Q: What is the target?

A: It is the ribonuclease VapC from Actinomycetes, and the sequence may cover just one domain of it. The site is mostly helical, with hydrophobic patches among charged side chains. All structures and binding effects here are model predictions, and experiments might disagree.

Q: Here is the target sequence: MTALFIDSNIALYAVGGPHRHKAACRDILEAATAGTVTLHASVELIQEVLHHRLRIDDRETAVAAARWLTDLCTVHPFTEDVARQMLELVATMNIRGRDAVHAATALAAGFDQIVTVDPNLAVPGLTIYPSRDSLATHLTRRRPRRRSPPPTGPPMTDRLHHRRRH

And here is the starting design, a 66-residue minibinder: MREGYRALYELMKPHVRRQAARLRAARANGTPFSERSKEALERDKEFLKREAGYTDDELNSDDDRR

How do they meet?

A: The binder's first helix lies against the target's Val15, Arg26 and Trp68, and its second against the stretch from Glu60 to Asp71. Its opening loop reaches the target's Asp57 and Asp58. Each step is compared with the baseline, the best design so far.

Q: What happens with leucine in place of the binder's Ala7?

A: Predicted affinity falls sharply. Ala7, in the first helix, rests against the target's Val15 and hydrogen-bonds to Arg26 through its backbone. With leucine there is no reliable docked structure, which suggests too little room for it.

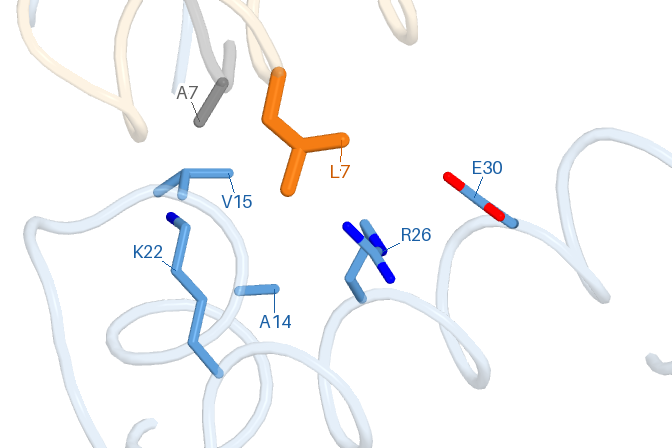
Leucine in place of Ala7 near the target's Val15 and Arg26, with the old side chain gray, the new one orange and target residues blue. Only one of the repeated predictions is pictured each time, with dashes for its possible hydrogen bonds; a bond that most other predictions lack is treated as absent in the text.

Q: And asparagine in place of the binder's Phe47?

A: This is expected to be a much weaker binder. Phe47, in the second helix, covers the target's Thr61 and Ala64, and the variant cannot be placed with confidence. A small polar amide is probably a poor substitute for the ring on that patch.

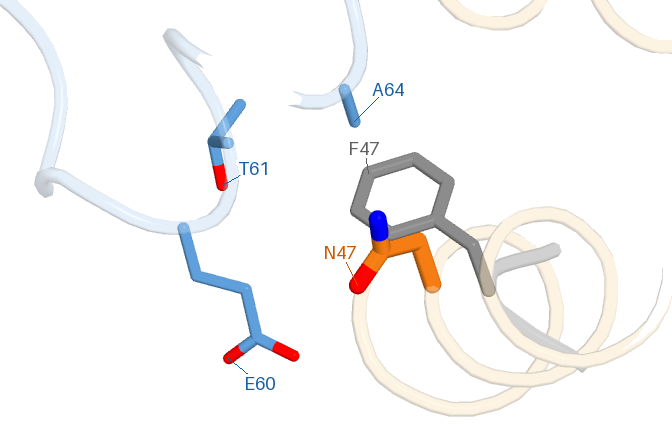
Asparagine in place of Phe47, beside the target's Glu60, Thr61 and Ala64.

Q: What about arginine in place of Gly4, in the binder's opening loop?

A: Predicted affinity rises. Glycine has no lasting contact, whereas arginine hydrogen-bonds to the backbone of the target's Ile56 and forms a salt bridge with Asp57. A long, positive side chain seems to suit this acidic stretch. Arg4 joins the baseline.

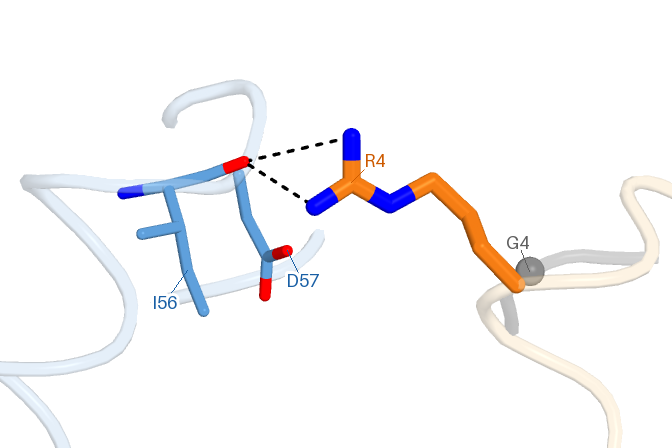
Arginine in place of Gly4, with the target's Ile56 and Asp57.

Q: Next door on the binder, what does methionine in place of Tyr5 do?

A: It is expected to make a weaker binder. Both residues lie against the target's Asp57 and Thr61, but only tyrosine hydrogen-bonds to Asp58. The binder's Arg4 also ends up near the target's like-charged Arg53. Losing polar contacts with nothing in return may be the cost.

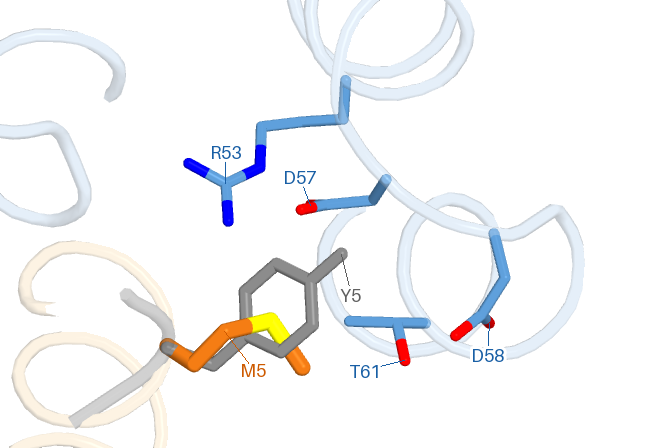
Methionine in place of Tyr5, among the target's Arg53, Asp57, Asp58 and Thr61.

Q: How does arginine in place of the binder's Ala7 fare?

A: Predicted affinity falls a long way. Alanine's fit against the target's Val15 and Arg26 gives way to an uncertain placement. As with leucine, bulk is the likely problem, and the target's Lys22 and Arg26 may also repel the added charge.

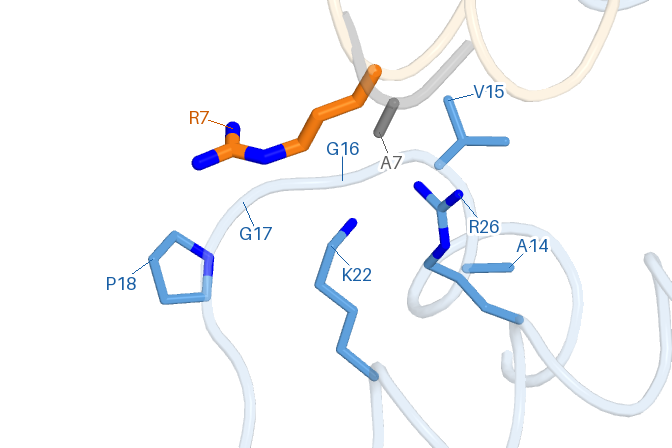
Arginine in place of Ala7, near the target's Val15, Lys22 and Arg26.

Q: Suppose the binder takes tryptophan in place of Tyr5, phenylalanine in place of Ala7 and isoleucine in place of Arg43.

A: A far weaker binder is expected. No dependable complex emerges to preserve Tyr5's bonds to the target's Asp58, Ala7's fit against Val15 or Arg43's salt bridge with Asp71. Phenylalanine fits the pattern of crowding at position 7, but this step cannot single out a cause.

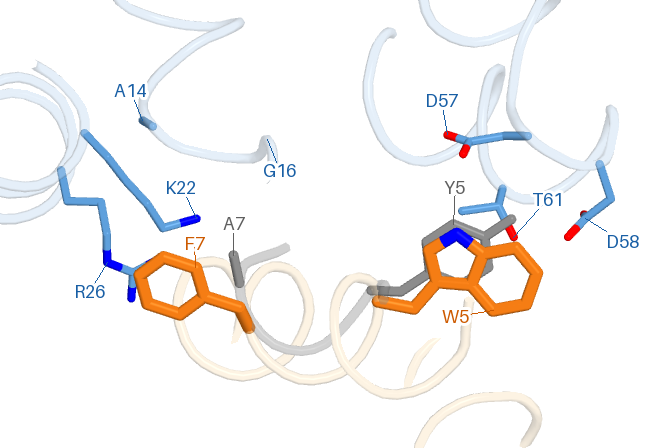
Tryptophan in place of Tyr5 and phenylalanine in place of Ala7, laid onto the earlier pose near the target's Lys22, Arg26, Asp57 and Asp58.

Q: And serine in place of the binder's Ala7?

A: This is expected to be a stronger binder. Serine keeps alanine's contacts with the target's Val15 and Arg26 and adds a hydrogen bond to Lys22. The binder's Leu8 also reaches Val15, and its Arg18 bonds to the backbone of Thr33, which its His15 leaves. A hydroxyl appears small enough to fit while offering a polar partner. Ser7 is carried forward.

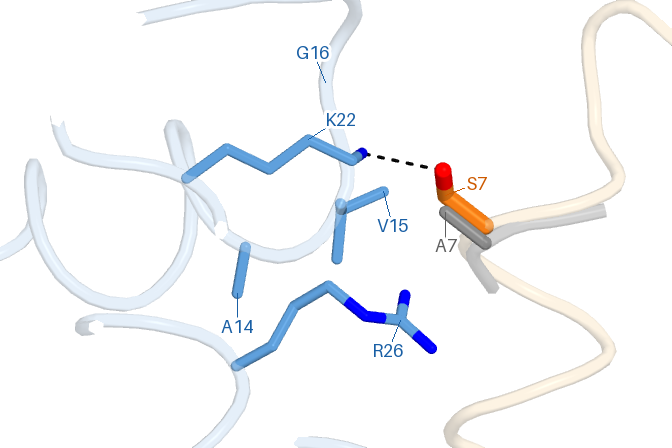
Serine in place of Ala7, with the target's Val15, Lys22 and Arg26.

Q: In the binder's second helix, what comes of isoleucine in place of Glu51?

A: Predicted affinity falls. Glu51 sits near the target's Glu60, so removing its charge might look helpful, but isoleucine only grazes that residue. Meanwhile the binder's Arg2 loses its salt bridge and Tyr5 a hydrogen bond, both with the target's Asp58. Those losses may outweigh any relief from repulsion.

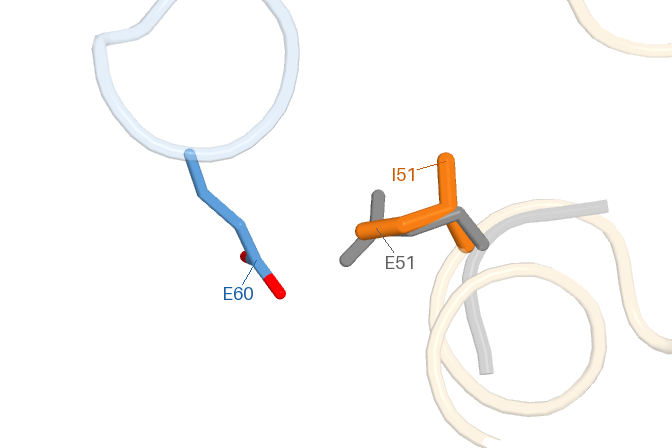
Isoleucine in place of Glu51, opposite the target's Glu60.

Q: What about lysine in place of the binder's Arg4?

A: Predicted affinity is essentially unchanged. In this baseline, arginine's steady contact is the hydrogen bond to the backbone of the target's Ile56, and lysine makes it too, though the binder's Leu8 slips off Val15. Either long, positive donor seems to serve. Arg4 stays.

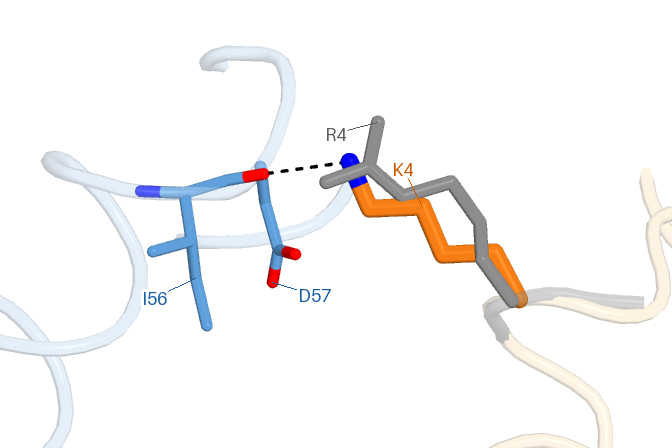
Lysine in place of Arg4, beside the target's Ile56 and Asp57.

Q: Now the binder gets asparagine in place of Tyr5, valine in place of Leu8 and glutamate in place of Leu11.

A: The result is expected to be a weaker binder. Asn5 hydrogen-bonds to the target's Asp58 and Thr61, and Glu11 forms a salt bridge with Arg26. However, Val8 lacks leucine's contacts with Val15 and Trp68, Glu11 misses Leu29, and the binder's Ser7 loses Lys22. Together, the new polar contacts apparently fail to repay the lost packing.

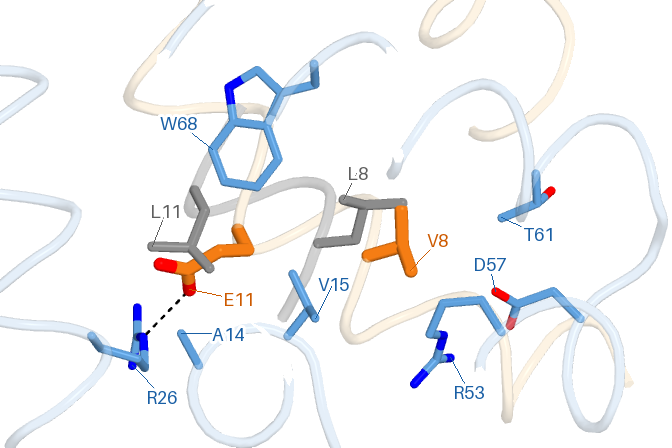
Glutamate in place of Leu11 and valine in place of Leu8, near the target's Val15, Arg26, Thr61 and Trp68.

Q: And aspartate in place of the binder's Tyr5?

A: Predicted affinity holds about level. The residue leaves the target's Asp57, Asp58 and Thr61 for a salt bridge with Lys22, while the binder's Arg2 and Arg4 lose their links to Asp58 and Ile56. The new charge pair may offset those losses, a compensation methionine lacks. The baseline keeps Tyr5.

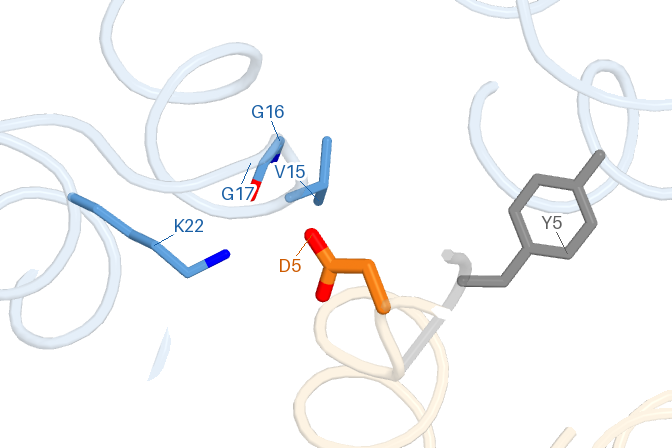
Aspartate in place of Tyr5, near the target's Val15 and Lys22, with the old binder laid onto the new pose.

Q: What if the binder has methionine in place of Leu8, leucine in place of Pro14 and leucine in place of Phe47?

A: Predicted affinity falls steeply. The binder shifts on the target: Met8 keeps Val15 but trades Ala65 and Trp68 for Arg53, Leu14 meets Glu30 instead of Thr33, and Leu47 retains Glu60 while losing Thr61 and Ala64. Hydrophobic character alone seems insufficient to hold the arrangement, though the mutations' separate effects are unknown.

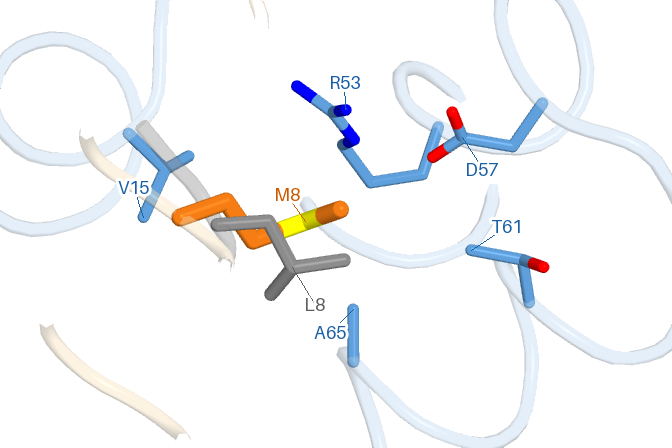
Methionine in place of Leu8, near the target's Val15, Arg53 and Ala65, with the old binder laid onto the new pose.

Q: How about proline in place of the binder's Arg4?

A: A weaker binder is expected. Proline has no donor for the backbone of the target's Ile56 and makes no lasting contact, and the binder's Tyr5 loses a hydrogen bond to Asp58. This supports the idea that a long donor helps here.

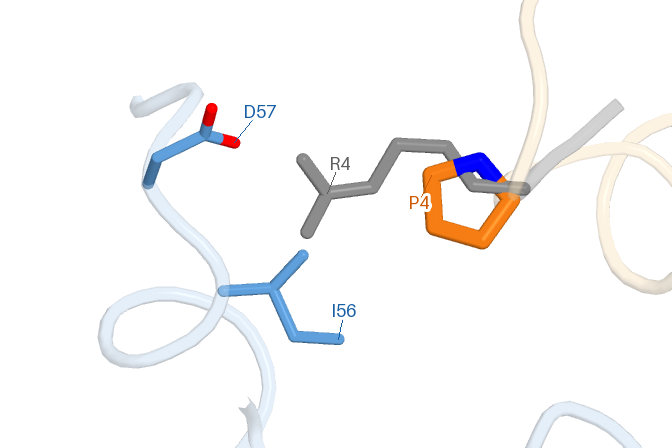
Proline in place of Arg4, with the target's Ile56 and Asp57.

Q: Consider tyrosine in place of Arg2, phenylalanine in place of Tyr5 and valine in place of Pro14, all on the binder.

A: Predicted affinity falls heavily. Tyr2 gives up the salt bridge with the target's Asp58, and Phe5, lacking a hydroxyl, keeps only its contact with Asp57. Val14 still touches Thr33, but the binder's Leu11 comes away from Ala14 and Val15. A looser loop and poorer helix packing could both contribute.

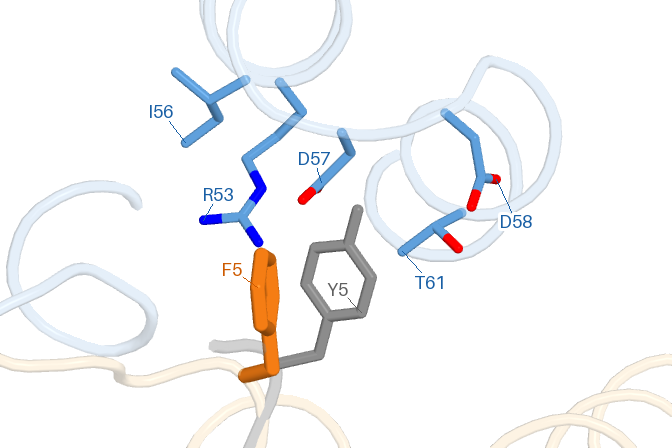
Phenylalanine in place of Tyr5, near the target's Asp57, Asp58 and Thr61.

Q: What does serine in place of the binder's Met12 do?

A: It is expected to give a much weaker binder. Met12 leans from the first helix onto the target's Trp68, and with serine the docking becomes uncertain. Serine is probably too short and polar to cover that ring.

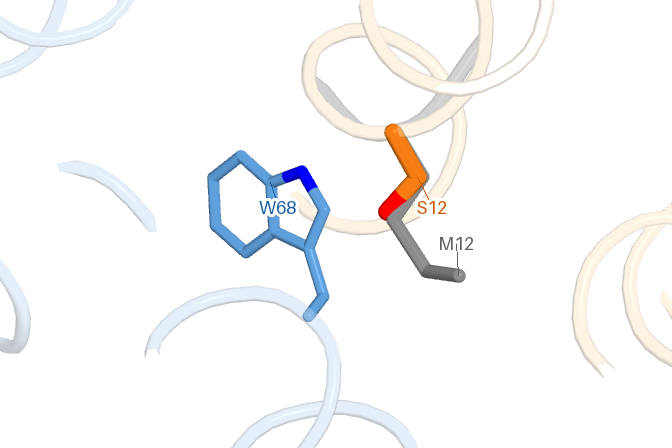
Serine in place of Met12, next to the target's Trp68.

Q: And tyrosine in place of the binder's Leu11?

A: Predicted affinity falls sharply. Leu11 nestles among the target's Ala14, Val15, Arg26, Leu29 and Trp68, whereas the tyrosine variant finds no convincing position. The pocket probably cannot take a long, rigid ring with a polar tip.

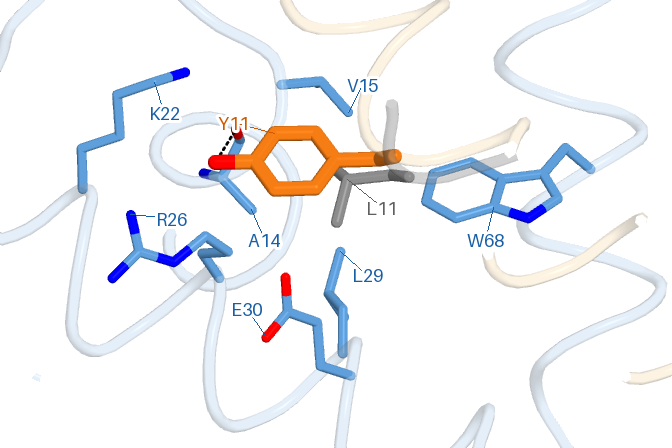
Tyrosine in place of Leu11, among the target's Ala14, Val15, Arg26, Leu29 and Trp68.

Q: What happens with histidine in place of the binder's Asp44?

A: Predicted affinity rises. Asp44, in the second helix, faces the target's like-charged Asp71. Histidine hydrogen-bonds to that residue and lies against Arg67 and Trp68. Turning repulsion into attraction and adding packing plausibly outweighs the loss of the salt bridge from the binder's Arg43 to Asp71. His44 enters the baseline.

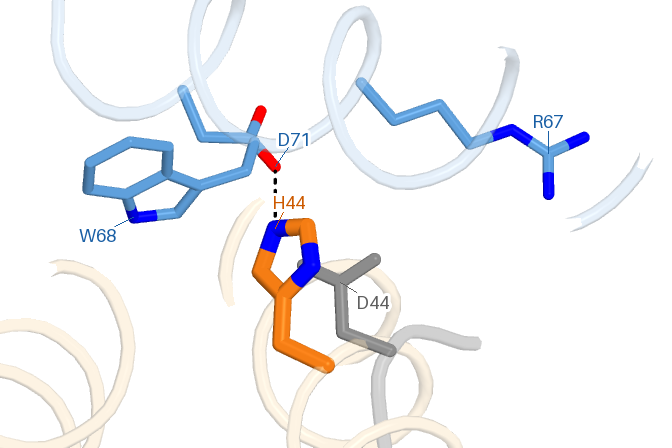
Histidine in place of Asp44, with the target's Arg67, Trp68 and Asp71.

Q: What about valine in place of the binder's Leu11?

A: This is expected to be a far weaker binder. Valine touches the target's Arg26 and Trp68 but misses Ala14 and Leu29, and the binder's Leu8 loses Trp68. It seems too short for the pocket, and it also favors a helix less than leucine does.

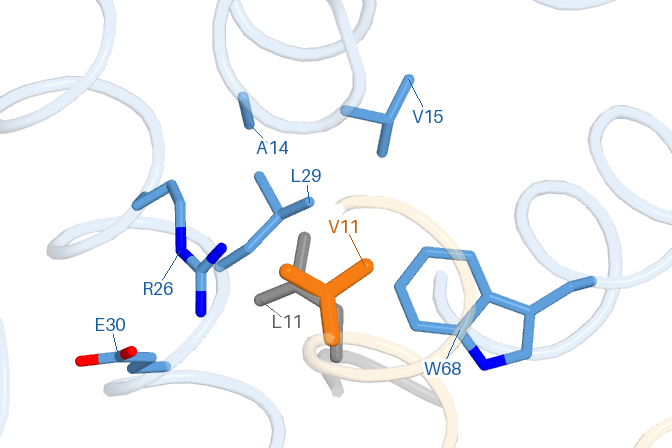
Valine in place of Leu11, near the target's Ala14, Arg26, Leu29 and Trp68.

Q: Suppose the binder takes asparagine in place of Tyr5, tryptophan in place of His15 and alanine in place of Ser61.

A: The combination is expected to be a stronger binder. Trp15 lies against the target's Trp68 and Asp71, giving up histidine's hydrogen bond to Trp68 and its contacts with Thr33 and Leu72. Asn5 loses tyrosine's bonds to Asp58 and only brushes the target, while the binder's loop position 61 has no lasting contact either way. The larger ring at position 15 may help, but no variant isolates it. All three mutations are kept.

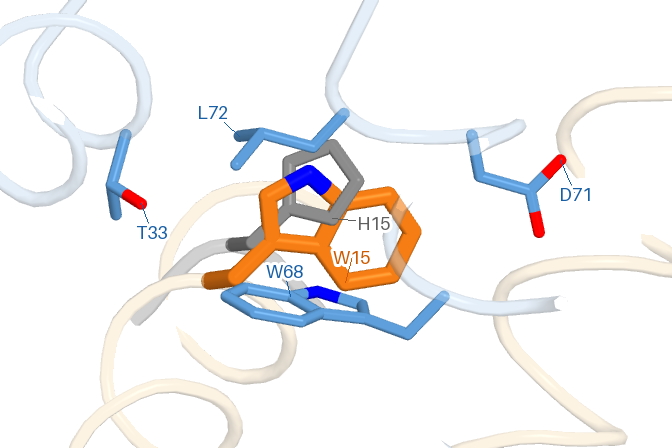
Tryptophan in place of His15, with the target's Thr33, Trp68, Asp71 and Leu72.

Q: Which design comes out best overall?

A: That last one, carrying Arg4, Asn5, Ser7, Trp15, His44 and Ala61. It is expected to be a far stronger binder than the start, and its interface is predicted with confidence.

Its sequence is: MRERNRSLYELMKPWVRRQAARLRAARANGTPFSERSKEALERHKEFLKREAGYTDDELNADDDRR

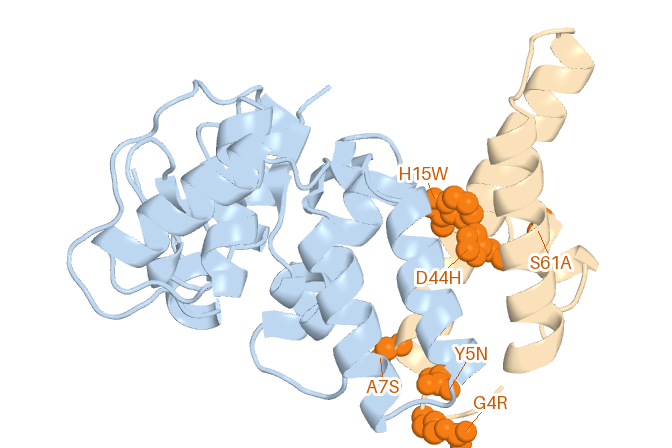
The whole final complex, with the target pale blue, the binder pale orange and the side chains that differ from the start as orange spheres.

Q: So what does this target want from a binder?

A: The predictions favor a closely fitted hydrophobic core. On the binder, that means leucine at 11 in the pocket by the target's Ala14 and Leu29, methionine at 12 against Trp68, and phenylalanine at 47 over Thr61 and Ala64. Leu8 and Trp15 extend the core, though their evidence comes only from combined mutations.

Around it, they favor a small hydroxyl at binder position 7 for the target's Lys22, and histidine at 44 for Trp68 and Asp71. The binder's Glu10 and Arg50 supply salt bridges to Arg26 and Glu60. Arginine or lysine is preferred at 4, although that contact is not steady in the final complex, and position 5 has no single preferred side chain.

They argue against bulk at 7, tyrosine or valine at 11, small polar residues at 12 or 47, proline at 4, and an acid at 44. Removing a like charge is not always enough, as isoleucine at 51 suggests: the favored replacement at 44 also makes contacts of its own.